# Reading a nanobody interface with an ArsR-type protein

The target is a protein containing an ArsR-type helix-turn-helix domain. Its site spans helices and adjoining loops, mixing hydrophobic side chains with charged ones.

Target sequence: MWPMSFEIPDREEIDLSLVLHALSDPQRRGIVAELALSEEPRPCGSFAPEITKSTRTHHFRVLREAGLVEQWKEGTSKMSRLRRDDIDARFPGLLDSVLAAPVVI

The binder is a nanobody, with loops CDR1, CDR2 and CDR3 on a supporting framework.

Starting sequence: QLQLVESGGGLVQPGGSLRLSCEASGSVSSLIMEAWYRQAPGKQRELVAWILVEGRTQYADSVKGRFTISRDNAKNTVYLQMNSLRPEDTAIYYCAALTYRDGKTRPHWGKGTPVTVSS

Structure prediction before any mutation:
Amino acid sequence: MWPMSFEIPDREEIDLSLVLHALSDPQRRGIVAELALSEEPRPCGSFAPEITKSTRTHHFRVLREAGLVEQWKEGTSKMSRLRRDDIDARFPGLLDSVLAAPVVI
Amino acid sequence: QLQLVESGGGLVQPGGSLRLSCEASGSVSSLIMEAWYRQAPGKQRELVAWILVEGRTQYADSVKGRFTISRDNAKNTVYLQMNSLRPEDTAIYYCAALTYRDGKTRPHWGKGTPVTVSS
């Protein structure tokens, strides 16, 4: 199956500026936190239920193109997963620090 | 070594109310967020509501205006007040949390508490 045509960079192509841009939005940080809670891939529609479908689609595109998320089709569902290993390999500690950096340290 | 224990589930008629509790114990100082999820038979687990340690909350559209998540920091307990219950709210409700410790974020899940909304 080759649904990876959903525009994801290889690990070595993950760009820090794009990652930081993707994580600058609090709604996208919320989606990433939900993905971090997931122990398995989930349909895209099950994330960020507080926002519109079109806004969710946009946010997932930004996350996917930055290399934070990978997506693929299973039947009619677009499944999503955090690319934790790739992000951690490229930028050790970055993702955990962002998720753990509320207003309070 | 965070533990999450849900309680308060049960059988209720449509239009009724229930209050779920999720008590956290162990490494509670590491908590950064807590959430309620639910899973109906034959369906995927879905987010219902979440609350950050600083108190900001968000809800699924399907429950907004009917459910309220809140946190009692002194008791390390998160509540889900469920009003105007409908048969489609029938599910196992799970408490989940994200912790940050030793530079790593980690997910934790409770065992779930069943809720049945039925005439």
């Amino acid at each position: 199956m080759w649904p990876m045509s959903f525009e994801i960079p290889d690990r070595e192509e993950i760009d820090l500026s794009l990652v930081l841009h993707a994580l600058s939005d609090p709604q996208r940080r919320g989606i990433v936190a939900e993905l971090a809670l997931s122990e398995e891939p989930r349909p895209c529609g099950s994330f960020a239920p507080e926002i519109t479908k079109s806004t969710r689609t946009h946010h997932f595109r930004v996350l996917r193109e930055a290399g934070l998320v990978e997506q693929w089709k299973e039947g009619t569902s677009k499944m999503s997963r955090l690319r934790r290993d790739d992000i951690d390999a490229r930028f050790p500690g970055l993702l955990d620090s962002v998720l753990a950096a509320p207003v309070v340290i | 070594q965070l533990q999450l224990v849900e309680s308060g589930g049960g059988l209720v008629q449509p239009g009724g109310s229930l209050r779920l509790s999720c008590e956290a114990s162990g490494s509670v100082s590491s908590l950064i967020m807590e959430a309620w999820y639910r899973q109906a038979p034959g369906k995927q687990r879905e987010l219902v509501a979440w609350i950050l340690v600083e108190g900001r909350t968000q809800y699924a559209d399907s429950v907004k205006g009917r459910f309220t998540i809140s946190r009692d920091n002194a008791k390390n307990t998160v509540y889900l007040q469920m009003n105007s219950l409908r048969p489609e709210d029938t599910a196992i409700y799970y408490c989940a949390a994200l912790t940050y410790r030793d530079g790593k974020t980690r997910p934790h899940w409770g065992k779930g508490t069943p809720v049945t909304v039925s005439s």

Each round mutates the parent, the best design so far, and only a variant that improves on it is carried forward. All structures and binding effects here are computed estimates that experiments would have to confirm.

## CDR3 and its CDR1 neighbors

What happens on changing the binder's Tyr100 to Glu and Gly103 to Arg, both in CDR3? Predicted affinity falls sharply, and no reliable complex emerges. In the parent, Tyr100 rests against target Asp96 and Ala100, while Gly103 only grazes Asp96. Replacing an aromatic ring with an acid beside Asp96 could cause repulsion, though the two mutations cannot be judged separately.

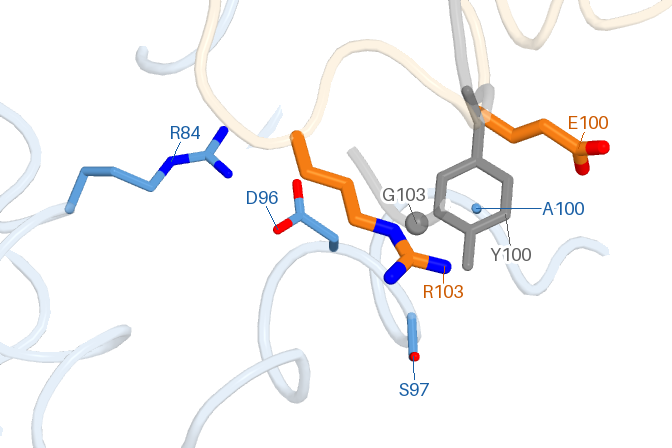
Tyr100 to Glu and Gly103 to Arg, overlaid on the parent's pose near target Asp96 and Ala100, with old side chains gray, new ones orange and target residues blue. In every panel, a dashed line is a polar contact in that particular model; the description keeps to bonds found in a majority of the models.

How does the binder fare with Ile32 to Met in CDR1, plus Ala96 to Leu, Leu98 to Ile and Pro107 to Gly in CDR3? The calculation strongly disfavors the set and finds no dependable placement. All three CDR3 positions originally border target Leu37, and Ile32 brushes target Leu99 and Ala100. Altered shapes around Leu37, or a loop loosened by glycine, might spoil the fit.

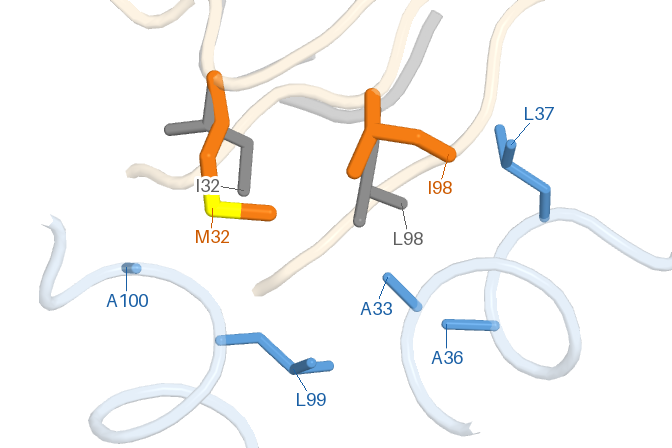
Leu98 to Ile and Ile32 to Met, overlaid on the parent's pose near target Ala36, Leu37, Leu99 and Ala100.

What about Ile32 to Thr with Tyr100 to Arg? This pair is expected to hurt badly, and its binding geometry is uncertain. Arginine could in principle pair with target Asp96, but variants with either charge at binder position 100 have now fared poorly. The ring may matter more than charge, although each variant carries a second mutation.

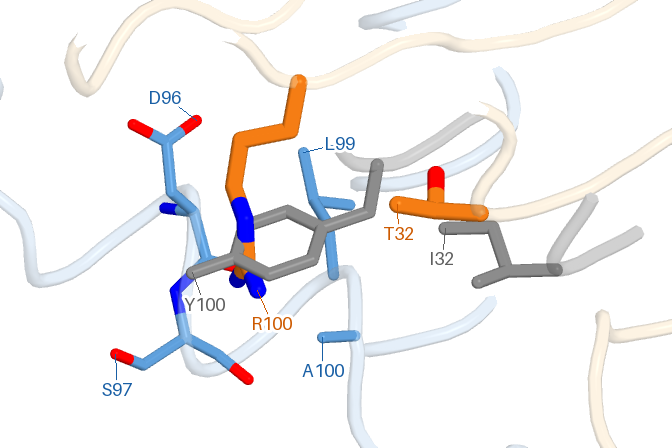
Tyr100 to Arg and Ile32 to Thr beside target Asp96, Ser97, Leu99 and Ala100.

Does changing Thr105 to Ser in CDR3 matter? Predicted affinity stays about level. Serine retains the hydroxyl and the hydrogen bonds to target Arg84 and Asp96, but gives up threonine's packing against Asp96 and Leu99. Closer contacts elsewhere may compensate: binder Ile32 settles against target Leu99 and Ala100, and binder Ala96 against target Leu37.

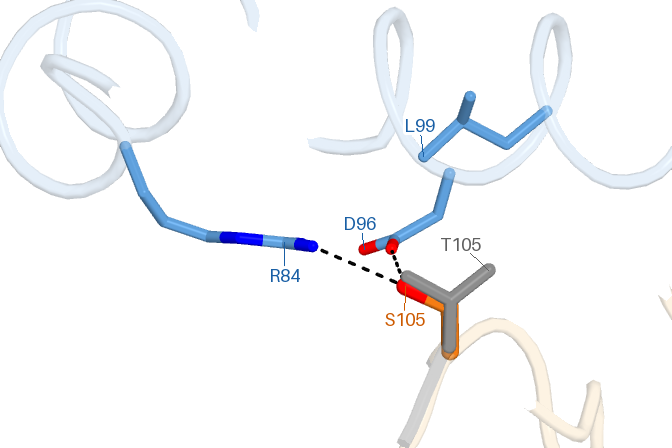
Thr105 to Ser with target Arg84, Asp96 and Leu99.

And if CDR3 takes Lys104 to Arg and Pro107 to Ala? The calculation is essentially indifferent, so the parent stays. Arginine, like lysine, forms a salt bridge with target Asp88 while lying near the similarly charged Arg84. Alanine still meets target Leu37, as binder Trp109 now does, so much of the local chemistry is preserved.

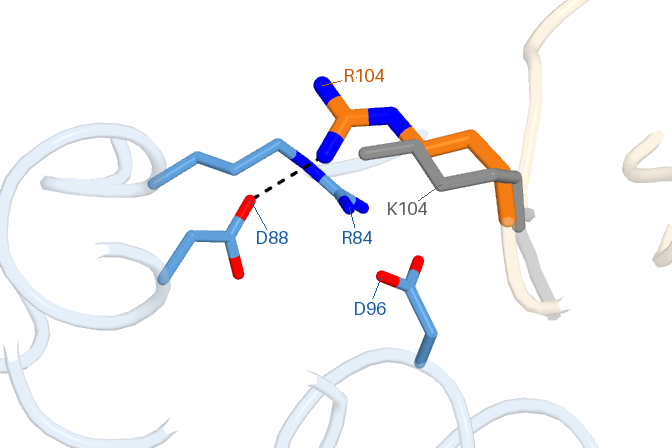
Lys104 to Arg with target Arg84, Asp88 and Asp96.

What follows from Met33 to Leu in CDR1? Predicted affinity rises, and this variant becomes the parent. Methionine lay against target Leu37, whereas the shorter, branched leucine only skims target Ala33 and Leu37. Binder Ile32 gains packing with target Ala100, and binder Trp109 with Leu37, while some contacts with target Pro49 and Glu50 disappear. The benefit may be indirect, since leucine's own contacts do not explain it.

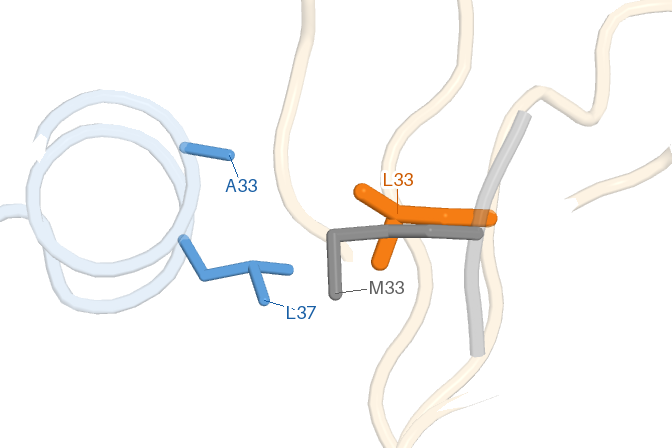
Met33 to Leu beside target Ala33 and Leu37.

How does Thr105 to Ser behave in this new parent? Here it is expected to hurt. Again the hydrogen bonds survive and packing against target Asp96 and Leu99 goes, but binder Trp50 also loses contact with target Ala33. The cost of removing a methyl group apparently depends on the surrounding design.

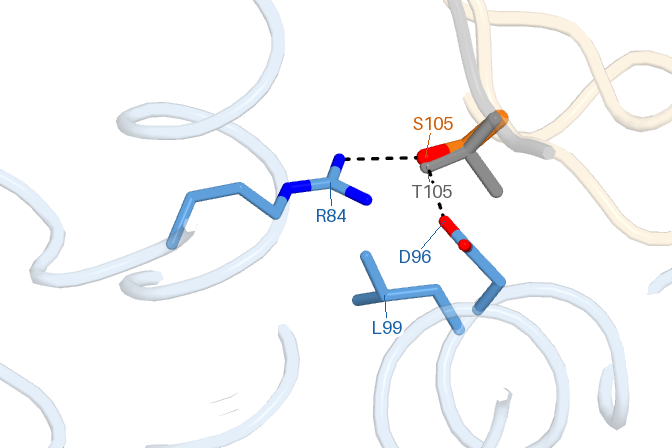
Thr105 to Ser among target Arg84, Asp96 and Leu99.

Where does Pro107 to Phe lead? It is heavily disfavored by the calculation, with no convincing bound arrangement. Proline fits against target Leu37 and Glu39. Since alanine was tolerated here in an earlier pair, excess bulk is a likelier cause than the loss of proline's rigidity.

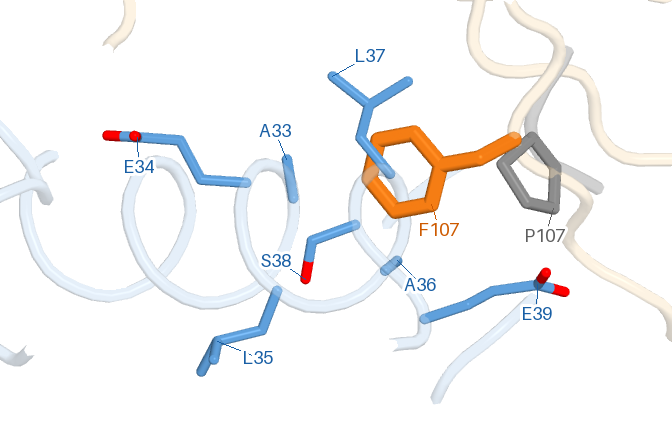
Pro107 to Phe, overlaid on the parent's pose along target Ala33 through Glu39.

What would Thr105 to Lys do? Predicted affinity drops steeply, and the binder cannot be placed reliably. Lysine might seem a natural partner for target Asp96, but threonine also hydrogen bonds to the positive Arg84 of the target. A short hydroxyl side chain can serve both, whereas a long cation probably crowds the spot and repels the arginine.

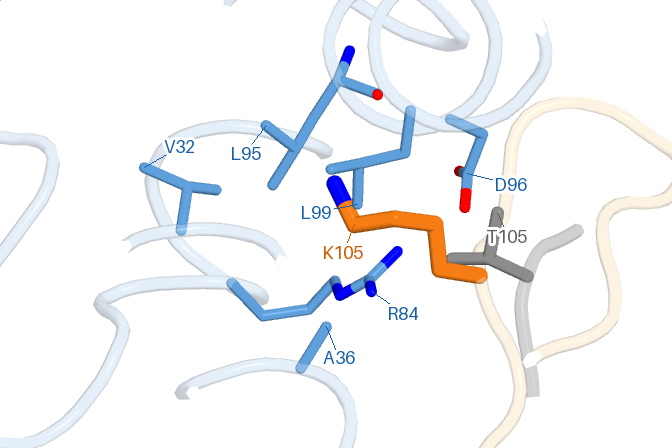
Thr105 to Lys, overlaid on the parent's pose near target Arg84, Asp96 and Leu99.

## The three loops along the target helix

What comes of combining Leu33 to Met and Glu34 to Met in CDR1, Arg56 to Tyr in CDR2, and Thr105 to Ser in CDR3? The calculation favors the combination, and all four pass into the new parent. Arg56 had only fleeting contact with target Val103 and Ile105, while tyrosine lies against target Pro26, a good partner for an aromatic ring. Met33 contacts target Ala33 and Leu37, Ser105 keeps the hydrogen bonds, and binder position 34 has no steady partner before or after.

The binder also shifts, bringing its Leu52 onto target Gly30 and its Val53 onto target Pro102, while losing framework contacts with target Pro43 and Pro49. This round alone cannot apportion the credit.

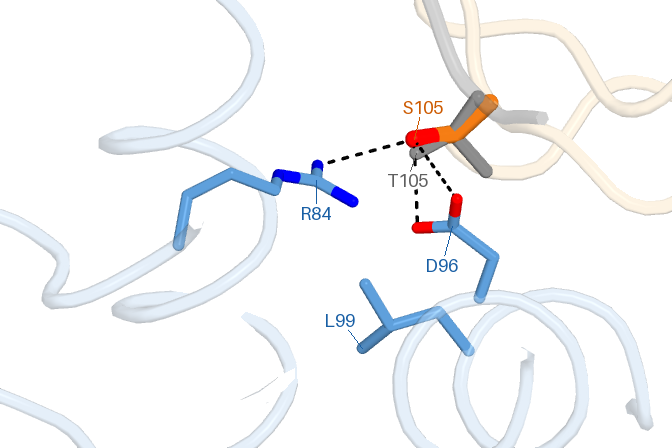
Thr105 to Ser, one of this round's mutations, with target Arg84, Asp96 and Leu99.

What if CDR1 now takes Met33 to Leu and Met34 to Glu? Predicted affinity climbs, and both are carried forward. Leu33 sits against target Ala33 and Glu34, exchanging methionine's Leu37 contact for the latter. Binder Leu98 picks up Leu37, and binder Tyr37 gains packing and a hydrogen bond with target Glu34. The binder's own Glu34 makes no lasting target contact.

This parent differs from the disfavored variant carrying Leu33 and Ser105 only by Arg56 to Tyr. That comparison isolates tyrosine as a predicted benefit in this background.

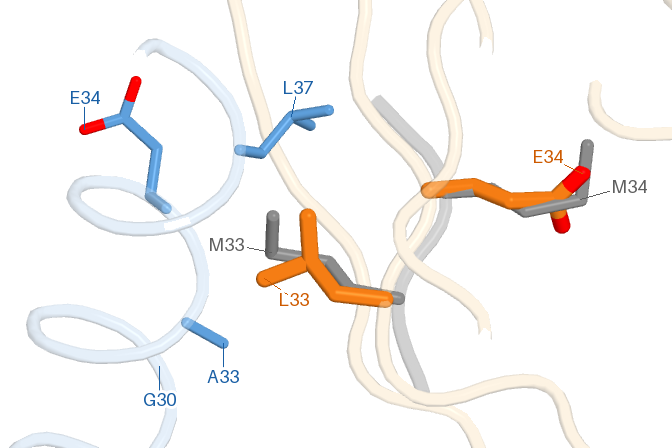
Met33 to Leu and Met34 to Glu with target Gly30, Ala33, Glu34 and Leu37.

How do Leu33 to Phe and the CDR2 mutations Leu52 to Phe, Thr57 to Ile and Gln58 to Asn work together? They are expected to hurt. Phe33 meets target Ala33 and Leu37, and Phe52 covers target Arg29, Gly30 and Ala33 but leaves Pro26. Asn58 keeps a hydrogen bond to target Gln27 without glutamine's packing, and Ile57 has no steady partner. The binder shifts and its Glu54 loses a salt bridge to Arg29, perhaps because the larger rings need room. New contacts elsewhere apparently do not make up the difference.

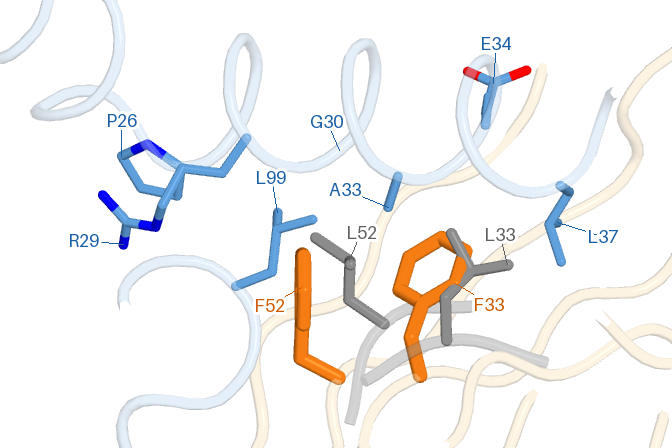
Leu33 to Phe and Leu52 to Phe with target Pro26, Arg29, Gly30, Ala33 and Leu37.

What is the effect of Gln58 to Val with Tyr100 to Leu? Predicted affinity falls a long way. Valine touches target Ala48 and Pro49 in place of the hydrogen bond to Gln27. Leucine still reaches target Asp96 and Ala100 but lacks tyrosine's packing and hydrogen bond with Ser97. Both mutations remove a polar group, and either loss could contribute.

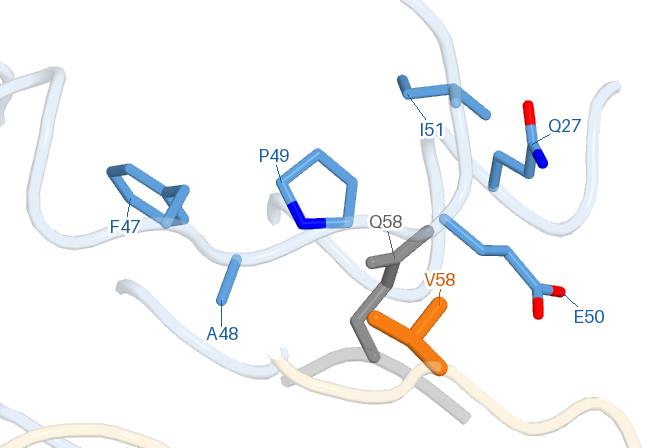
Gln58 to Val with target Gln27, Ala48 and Pro49.

How does CDR3 respond to Ala96 to Met and Pro107 to Tyr? The pair is strongly disfavored, leaving no trustworthy model of the complex. Both original residues are compact and nestle against target Leu37. Crowding is a plausible reason, in keeping with phenylalanine at 107, though the contribution of position 96 is not isolated.

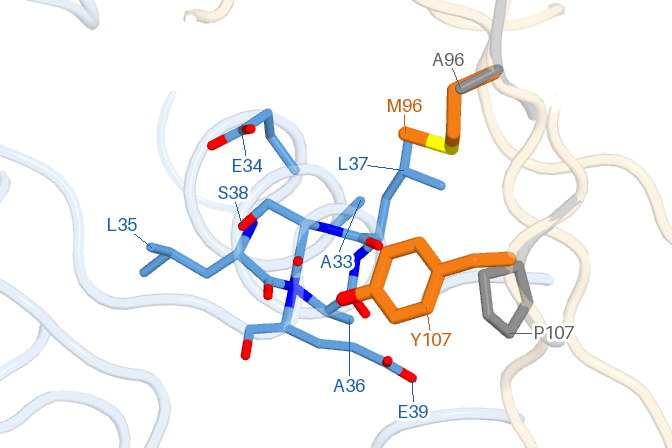
Pro107 to Tyr and Ala96 to Met, overlaid on the parent's pose along target Ala33 through Glu39.

## The CDR2 face

Do Glu54 to Asp and Tyr59 to Phe make a difference? Yes, predicted affinity falls. Glu54 forms a salt bridge with target Arg29 and touches Pro102, while aspartate contacts target Val103 instead, suggesting that the charge needs glutamate's reach. Phe59 loses tyrosine's faint contacts around target Pro49, and binder Gln58 loses its hydrogen bond to target Gln27. Either mutation may be responsible.

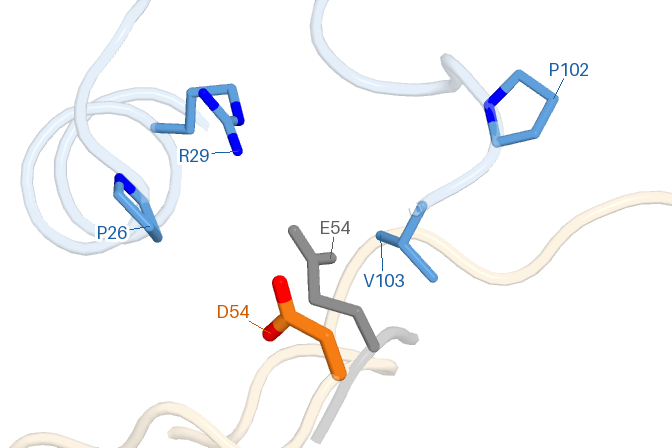
Glu54 to Asp with target Arg29, Pro102 and Val103.

What happens when Glu54 to Asp joins Tyr56 to Leu, Gln58 to Asn and, in CDR3, Ser105 to Val? This set is expected to hurt greatly. Asp54 has no stable partner, and Asn58 leaves target Gln27 to bond with the backbone of target Ala48, although Leu56 still covers target Pro26. Valine keeps the backbone hydrogen bond to target Asp96 but has no hydroxyl for the side-chain bonds to Arg84 and Asp96. Binder Tyr100 also loses target Ser97, so several polar losses probably add up.

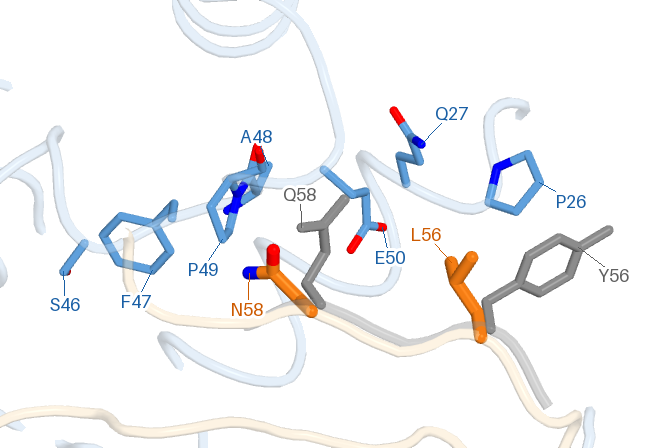
Gln58 to Asn and Tyr56 to Leu with target Pro26, Gln27, Ala48 and Pro49.

How about Leu52 to Thr with Tyr59 to Leu? The calculation disfavors them by a wide margin. Threonine loses leucine's hold on target Pro26 and Gly30, while position 59 remains peripheral. The binder shifts, separating its Tyr37 from target Glu34 and its Leu33 from target Ala33. Glycine leaves a shallow patch on a helix, which leucine may fill better than the smaller, polar threonine.

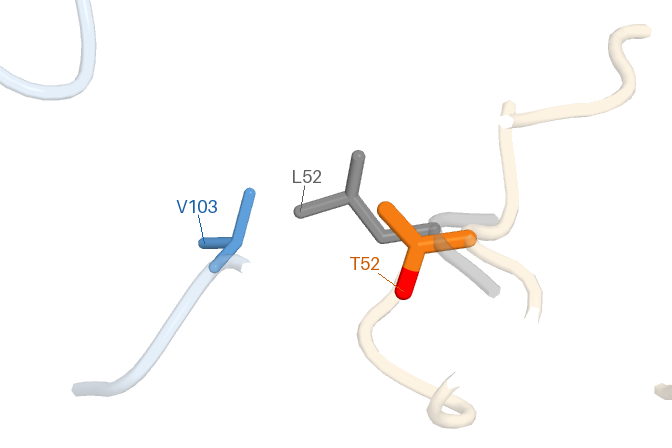
Leu52 to Thr with target Val103, the parent binder overlaid on the variant's pose.

What does Trp50 to Asn do by itself? Predicted affinity plunges. Tryptophan spans target Gln27, Gly30 and Glu34, on successive helical turns, whereas asparagine offers only a hydrogen bond to that glutamate. Binder Tyr37 also loses its packing there, and binder Gln58 its bond to Gln27. The broad ring seems both to cover the helix and to support neighboring contacts.

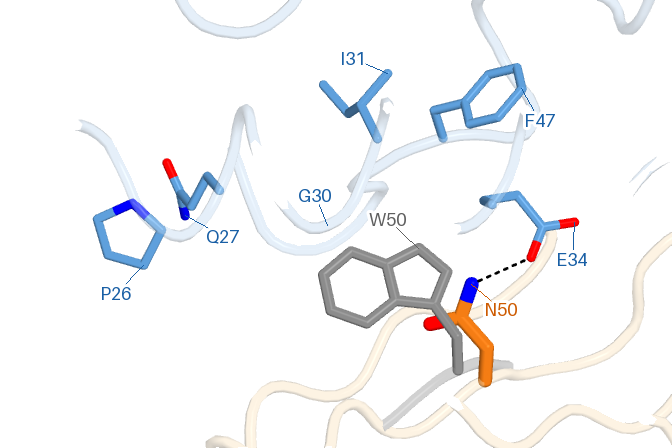
Trp50 to Asn with target Gln27, Gly30 and Glu34.

## The interface as a whole

The best design carries Met33 to Leu, Arg56 to Tyr and Thr105 to Ser, and its predicted affinity is far above that of the start.

Its sequence: QLQLVESGGGLVQPGGSLRLSCEASGSVSSLILEAWYRQAPGKQRELVAWILVEGYTQYADSVKGRFTISRDNAKNTVYLQMNSLRPEDTAIYYCAALTYRDGKSRPHWGKGTPVTVSS

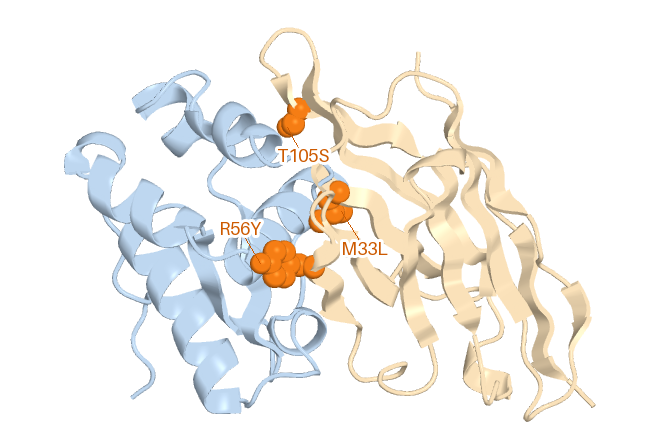
The whole final complex, with the target pale blue, the binder pale orange and side chains that differ from the start as orange spheres.

The predictions favor a binder that covers the target helix from Pro26 to Leu37 with well-sized hydrophobic side chains. Binder Trp50, Leu33 and Tyr56 have the clearest support, each from designs differing at one position. Binder Leu52 covers target Gly30, and framework Tyr37 hydrogen bonds to target Glu34. Around target Leu37, the favored arrangement is binder Leu98 with compact residues at 96 and 107.

Around this core, the calculations prefer polar groups with suitable reach. Binder position 105 calls for a small hydroxyl side chain between target Arg84 and Asp96, with no sign that serine is better than threonine. Combined mutations suggest, less firmly, keeping binder Glu54 for target Arg29, binder Gln58 for target Gln27, and binder Tyr100 for target Asp96, Ser97 and Ala100.

The predictions argue most directly against a large ring at binder position 107, lysine at 105 and a small polar replacement for Trp50. They also caution against shortening the side chains at 54 and 58 or giving up the tyrosine at 100.